Student: The target is UDP-N-acetylglucosamine kinase from the Patescibacteria group.

Its sequence is: MKLIVLNGSPAAGKSTLAEKLHQDLPMSLLADVDSWRKLISGWRENREKSLKYAYTFTVAAVDAYLQTGNSVIVDKAILSDDSVIDTILSSGKKYGAEVFEFILTAKKDTIIKRAAQRGFHKNGLLTADRVIELWEITQKLIRKRSSAIIIDTSTLDPKEVYQKIRAIIL

The starting minibinder is: SSRQLRQSLLRRMENLKEKFRELTGNEELVAEFARIADEAKERARAIQAEADASGDEDDEEAGDRMVEIVAEVIRAKVLFLAQ

The two are predicted to dock like this:
Amino acid sequence: MKLIVLNGSPAAGKSTLAEKLHQDLPMSLLADVDSWRKLISGWRENREKSLKYAYTFTVAAVDAYLQTGNSVIVDKAILSDDSVIDTILSSGKKYGAEVFEFILTAKKDTIIKRAAQRGFHKNGLLTADRVIELWEITQKLIRKRSSAIIIDTSTLDPKEVYQKIRAIIL
Amino acid sequence: SSRQLRQSLLRRMENLKEKFRELTGNEELVAEFARIADEAKERARAIQAEADASGDEDDEEAGDRMVEIVAEVIRAKVLFLAQ
């Protein structure tokens, strides 16, 4: 039984990794924090509060599913709340799961190039300045999350990223 | 507003039994979950009524209390579906 927390910069390759891990871990739950926000009308006008609620829902679902003896993958673009991260990790330890915290990142210029290739046109929420800001937040997380395994994806394709992660969790 | 978010949560609670039945054919689990969901819905409605009577649209404590109720329902749903 495994608990895998995936954190990191936008455009670092995390969503593809999460999908592959979900496919390859039988009966695993993919807990996508941002998907909870669609339960809440008006979340775009209430970004901080809806995120706080989404975290509470994620923690409840993760704890309950780990209690059943099955693996969980927690996926969030940037998970910057140490209390939330530590609560999730503690749930894994409580039920005897192997616990892994990963932070996916890349060089700043690589992140910007990848985000540009995906397009900055979506509803204005992901601008070049916002991508840089989120990359900087990720660097702060790397410095303070001493138990996290840092995956630099700058020179790795999605298959190589997955193989690297799989070698660590097996 | 906090009131707007609380109303959204209440709307999501209205269909809990039916949505749970779609995920399992075990009518004993559906009945057990429905009891938990009905109790949670009543508690959430009471919180909203209390907050509405105060007139404070940004009552964050009422929102936090309601979110914990929803979290209890999510936990129950996960545990029952794993049976």

Tutor: All the structures and changes in binding we discuss are predictions, not measurements.

Student: The first trial changes the binder's Q to M at position 4. Would that variant be preferred over the starting design for engaging the target?

Tutor: No, neither is predicted to bind better. Q4, in helix 1, only grazes the target's N46, and methionine makes no lasting contact. There seems to be little to lose here, so the starting design stays.

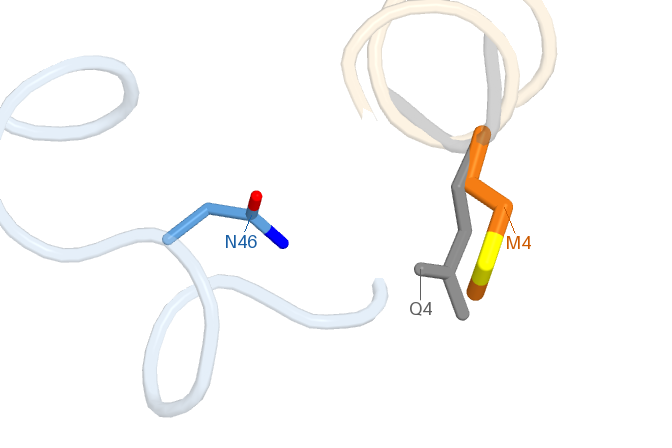
Q to M at binder position 4 near N46, with the old side chain in gray, the new one in orange and target residues in blue. In every panel, a dashed line is a polar contact in that particular model; only those that persist from model to model count as bonds in the text.

Student: Does R to K at position 11 give the binder better affinity?

Tutor: No, predicted affinity is about equal. R11, also in helix 1, just brushes the target's S41. Lysine keeps the positive charge and loses only that marginal contact. R11 stays.

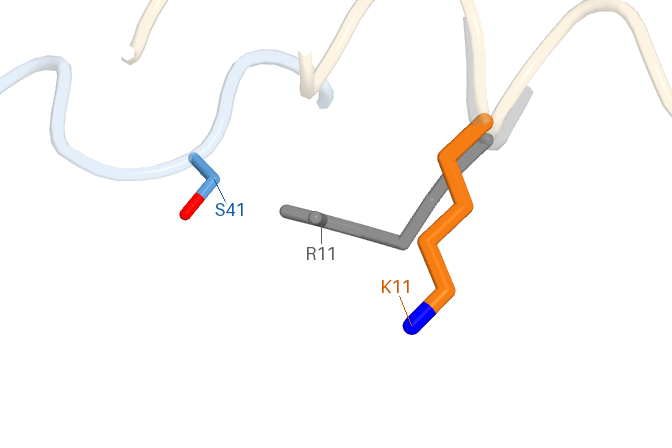
R to K at binder position 11, with the target's S41.

Student: What is your verdict on N to K at position 15: a help, a hindrance or neither?

Tutor: A help, by prediction, and it gives the best design so far. The contacts don't explain why. Neither residue at this helix 1 position steadily touches the target, while the binder's L5 loses contact with the target's I40 and Y53, and its S8 stops resting against S41. Lysine generally favors a helix more than asparagine does, which might contribute.

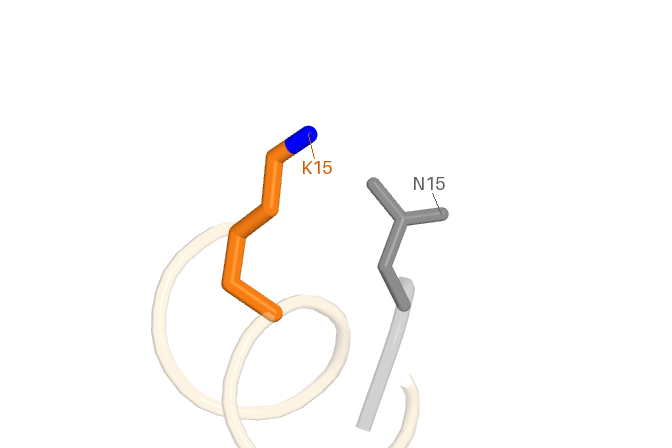
N to K at binder position 15, with the old binder laid onto the new pose and no target residue near enough to draw.

Student: With K15 in place, would R to A at position 12 loosen the binder's grip?

Tutor: No, its predicted grip tightens greatly, and A12 is carried forward. R12 lies against the target's L39, which alanine hardly reaches. But the binder's S8 now nestles against I40 and S41, and K15 hydrogen-bonds to the backbone of L39, although the binder's L79 loses contact with Q67. Removing a bulky side chain may let helix 1 settle better against this stretch of the target.

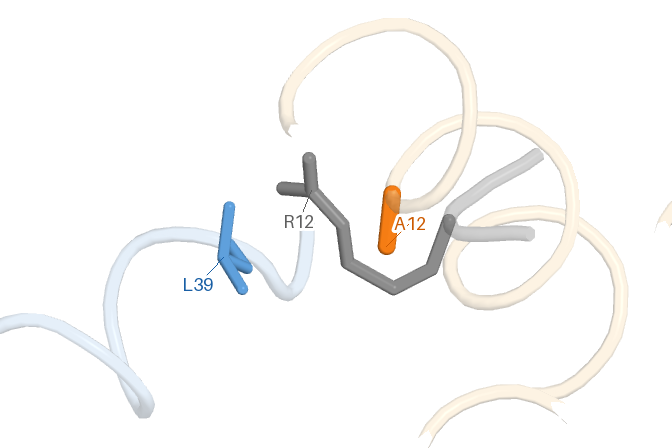
R to A at binder position 12, with the target's L39.

Student: Would E to F at position 60 be preferred over the best design so far, with K15 and A12?

Tutor: No, the design with E60 is predicted to bind better. This helix 3 glutamate forms a salt bridge with the target's K49. Phenylalanine can lean on that lysine but cannot pair with its charge, a likely reason for the drop. The binder's A12 gains contact with L39, but K15 loses its hydrogen bond there.

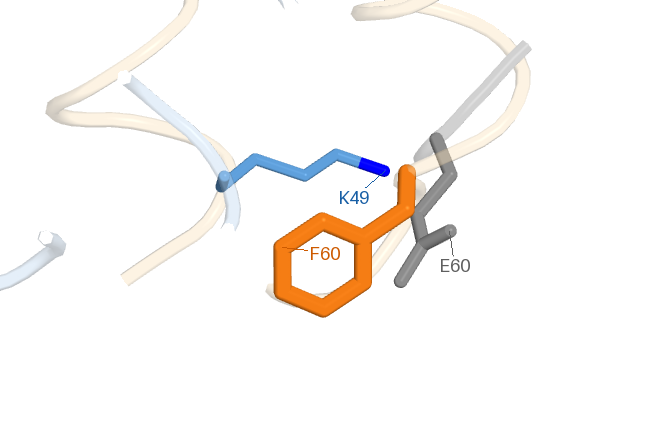
E to F at binder position 60, with the target's K49.

Student: Does R to N at position 11 improve affinity?

Tutor: No, computed affinity is about the same, so R11 remains. The shorter, neutral asparagine gives up the faint contact with the target's S41. Neither length nor charge appears to matter much at this edge of the interface.

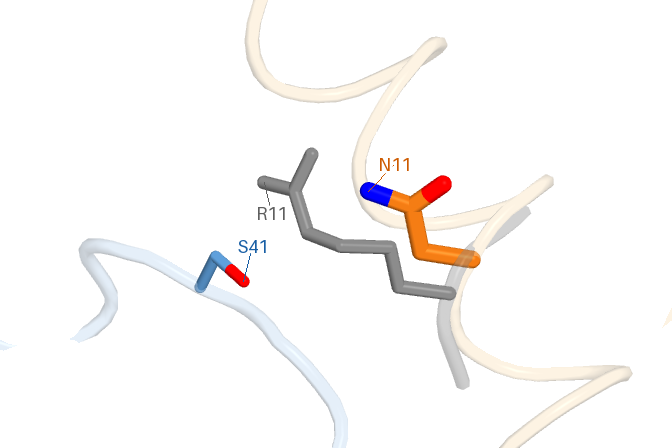
R to N at binder position 11, with the target's S41.

Student: Is R to N at position 75 a help, a hindrance or neither?

Tutor: A large hindrance in the prediction, so it is dropped. R75, in helix 3, lies along the target's A60 and A64 and forms a salt bridge with D63. Asparagine still meets A64 and hydrogen-bonds to the backbone of A60, but loses both the snug contact with A60 and the salt bridge. Either loss could matter, and this trial cannot separate them.

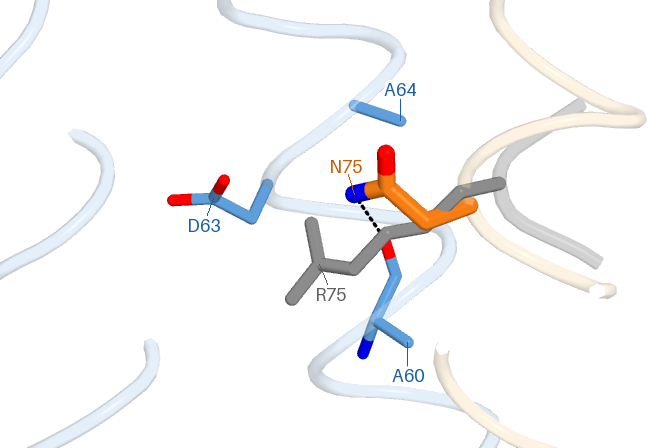
R to N at binder position 75, with the target's A60, D63 and A64.

Student: Would I to W at position 74 cost the binder some grip?

Tutor: Yes, its predicted grip loosens sharply, so I74 stays. That helix 3 isoleucine fits against the target's W36, F57 and A61, a hydrophobic patch. With tryptophan, the binder's placement is too uncertain for new contacts to be described. The large ring probably needs more room than the patch offers.

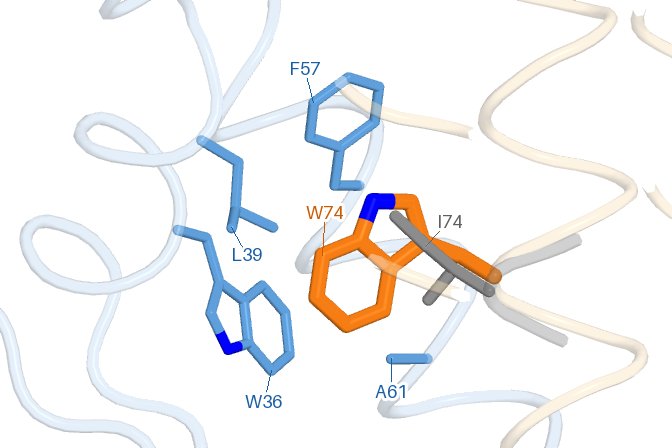
I to W at binder position 74, with the target's W36, L39, F57 and A61.

Student: Would A to D at position 71 be preferred for engaging the target?

Tutor: No, the best design so far is predicted to bind far better. A71, in helix 3, lightly touches the target's T56, F57 and A60, and the aspartate variant has no dependable bound arrangement. I infer that a larger, charged group fits poorly against this mostly nonpolar surface, where it would shed water without finding an opposite charge.

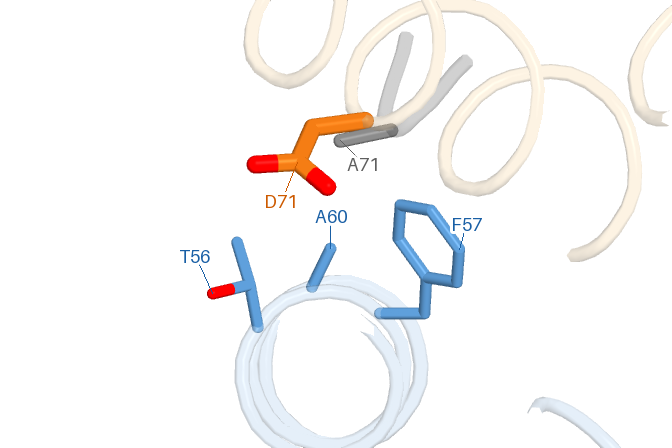
A to D at binder position 71, with the target's T56, F57 and A60.

Student: Does A to N at position 12 give better affinity?

Tutor: No, predicted affinity is much poorer, and A12 is kept. Both residues only skim the target's L39, but their neighbors behave differently. With asparagine, the binder's S8 loses I40, and K15 loses both its side-chain contact and its hydrogen bond with L39, though L79 regains Q67. Alanine outdoes arginine and asparagine alike, suggesting that helix 1 seats best with a small, nonpolar residue here.

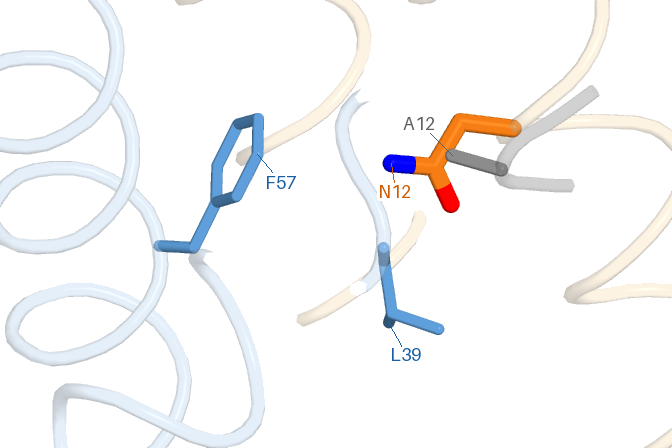
A to N at binder position 12, with the target's L39 and F57.

Student: What is your verdict on R to E at position 75?

Tutor: Neither help nor hindrance in the prediction, so R75 stays. Glutamate loses the salt bridge to the target's D63 but still lies along A60 and A64. Elsewhere, the binder's V78 gains contact with L29, and its D64 loses a salt bridge to K52. Since reversing the charge is tolerated while asparagine is not, a side chain long enough to cover the target's alanines may matter more than the pairing with D63.

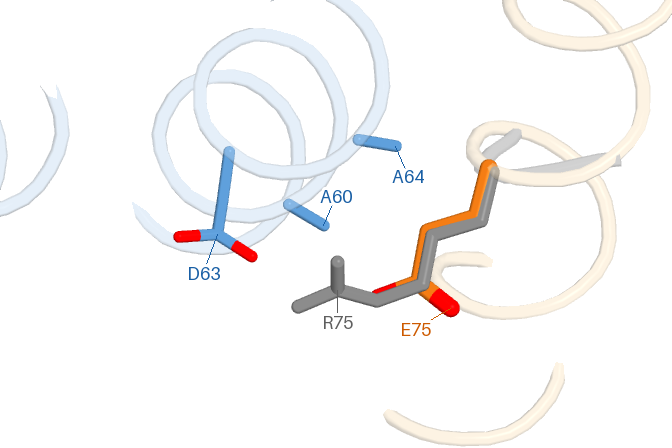
R to E at binder position 75, with the target's A60, D63 and A64.

Student: Would E to P at position 60 weaken the grip?

Tutor: Yes, the modelled grip loosens, and E60 is retained. Proline makes no lasting contact with the target, and the binder's R75 also comes away from the target's A60. Proline can disturb a helix, but it shares with phenylalanine the loss of the K49 salt bridge, which points to the value of that charge pair.

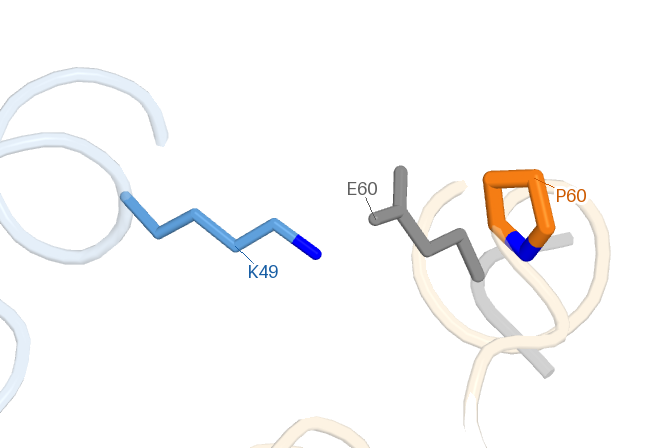
E to P at binder position 60, with the target's K49.

Student: Would I to V at position 74 be preferred over the best design so far?

Tutor: Yes, it is predicted to bind better, and V74 joins K15 and A12. Valine meets the same target residues as isoleucine, W36, F57 and A61, while the binder's D64 loses its salt bridge to K52. The contacts alone don't explain the gain. Given the result with tryptophan, the patch may be tight enough that a slightly smaller hydrophobic side chain fits more comfortably.

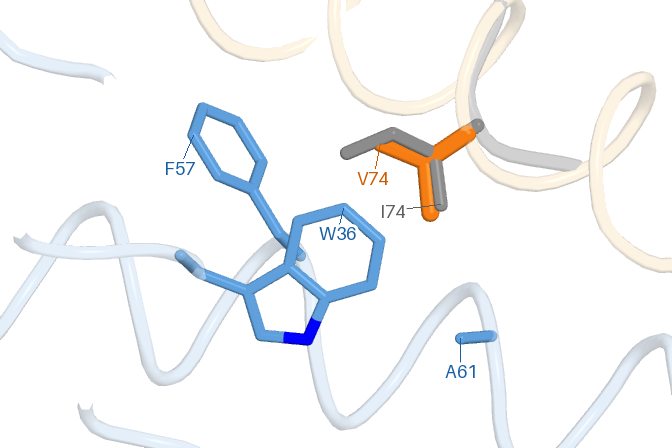
I to V at binder position 74, with the target's W36, F57 and A61.

Student: From that design, does V to T at position 67 improve affinity?

Tutor: No, predicted affinity is poorer, so V67 stays. This helix 3 valine rests against the target's Y53 and T56. Threonine keeps those contacts and adds F57, and the binder's D64 pairs with K52 again. But threonine has a hydroxyl in place of one of valine's methyl groups, and tucking that polar group against aromatic rings probably costs more than the added contacts return.

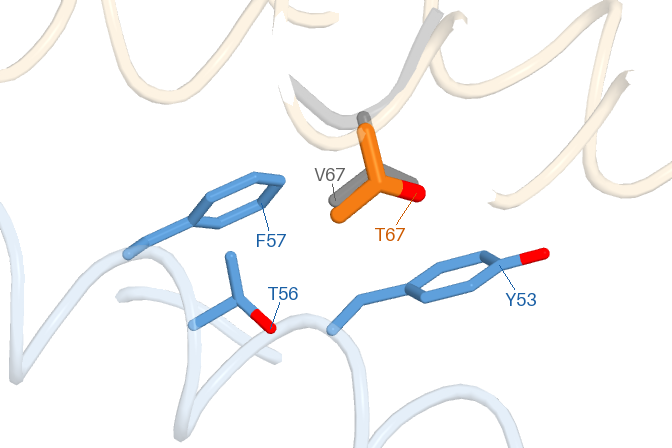
V to T at binder position 67, with the target's Y53, T56 and F57.

Student: Is V to F at position 67 a help, a hindrance or neither?

Tutor: A major hindrance, as computed, and it is not kept. Valine sits neatly against the target's Y53 and T56, whereas phenylalanine leaves the prediction unable to place the binder reliably. Taken with threonine, this suggests that the position needs a side chain that is both nonpolar and compact.

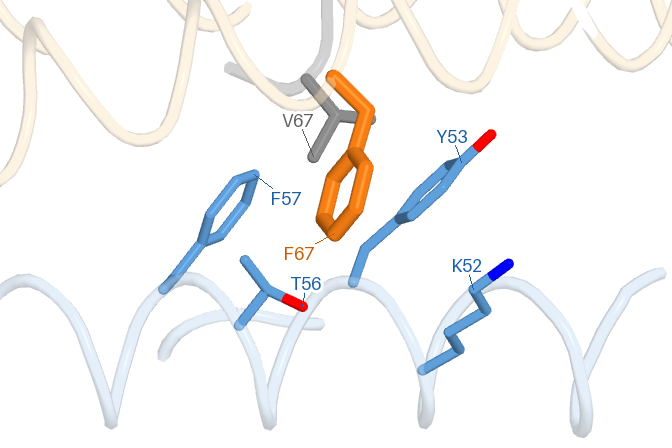
V to F at binder position 67, with the target's K52, Y53, T56 and F57.

Student: If S to R at position 8 were made, would the binder lose grip?

Tutor: Yes, its grip is expected to loosen greatly, so S8 remains. This helix 1 serine sits against the target's I40 and S41 and hydrogen-bonds to the backbone of S41. Arginine keeps its hold on S41 and adds a hydrogen bond to that side chain, and the binder's D64 regains K52, but contact with I40 is lost. A close fit against this target loop seems to count for more than added polar bonds.

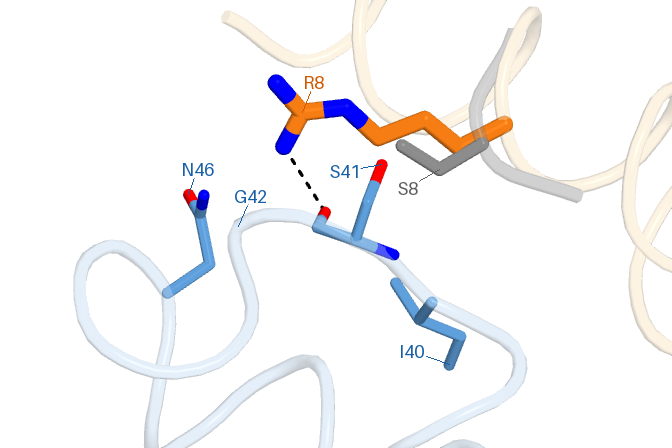
S to R at binder position 8, with the target's I40, S41, G42 and N46.

Student: Would R to K at position 11, now alongside K15, A12 and V74, be preferred for engaging the target?

Tutor: No, neither version is predicted to bind better, and R11 stays. Both side chains make only glancing contact with the target's S41, so the position again appears to contribute little.

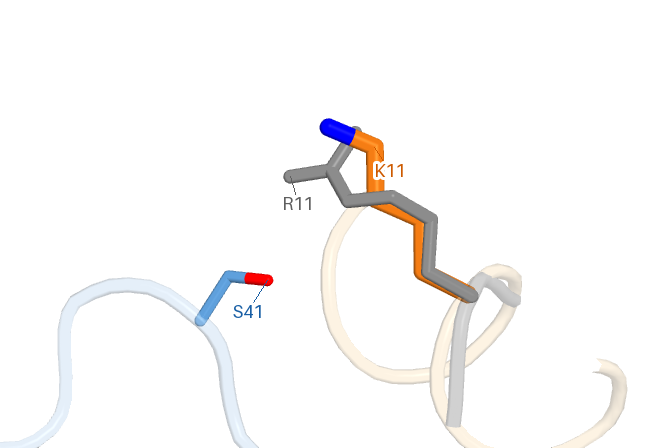
R to K at binder position 11, with the target's S41.

Student: Which design is best overall?

Tutor: The one with three substitutions: N to K at position 15, R to A at position 12 and I to V at position 74. It is predicted to bind far better than the starting design, and its interface is modelled with confidence.

Its sequence is: SSRQLRQSLLRAMEKLKEKFRELTGNEELVAEFARIADEAKERARAIQAEADASGDEDDEEAGDRMVEIVAEVVRAKVLFLAQ

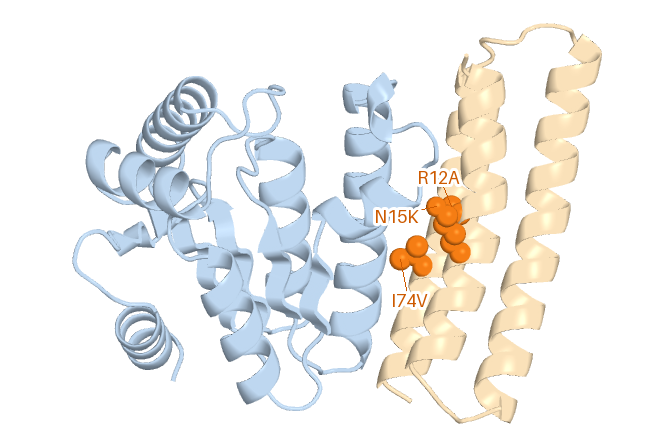
The whole final complex, with the target in pale blue, the binder in pale orange and the side chains that differ from the start as orange spheres.

Student: So what does this target want from a binder?

Tutor: The predictions favor compact hydrophobic side chains along helix 3: valine at 67 against the target's Y53 and T56, alanine at 71, and valine at 74 against W36, F57 and A61. Around that core, they favor glutamate at 60 to pair with K49, and a long side chain at 75, arginine or glutamate, to cover the target's A60 and A64. The binder's V70, V78, L79 and A82 extend this face, though no trial varies them.

On helix 1, they favor small residues, serine at 8 and alanine at 12, beside the target's L39, I40 and S41. They also favor lysine at 15, which ends up against L39. The binder's L5, L9, L16 and K19 make further contacts, likewise untested, while positions 4 and 11 tolerate the substitutions tried.

They disfavor large rings at 67 and 74, threonine at 67, aspartate at 71, bigger polar residues at 8 and 12, asparagine at 75, and loss of the negative charge at 60.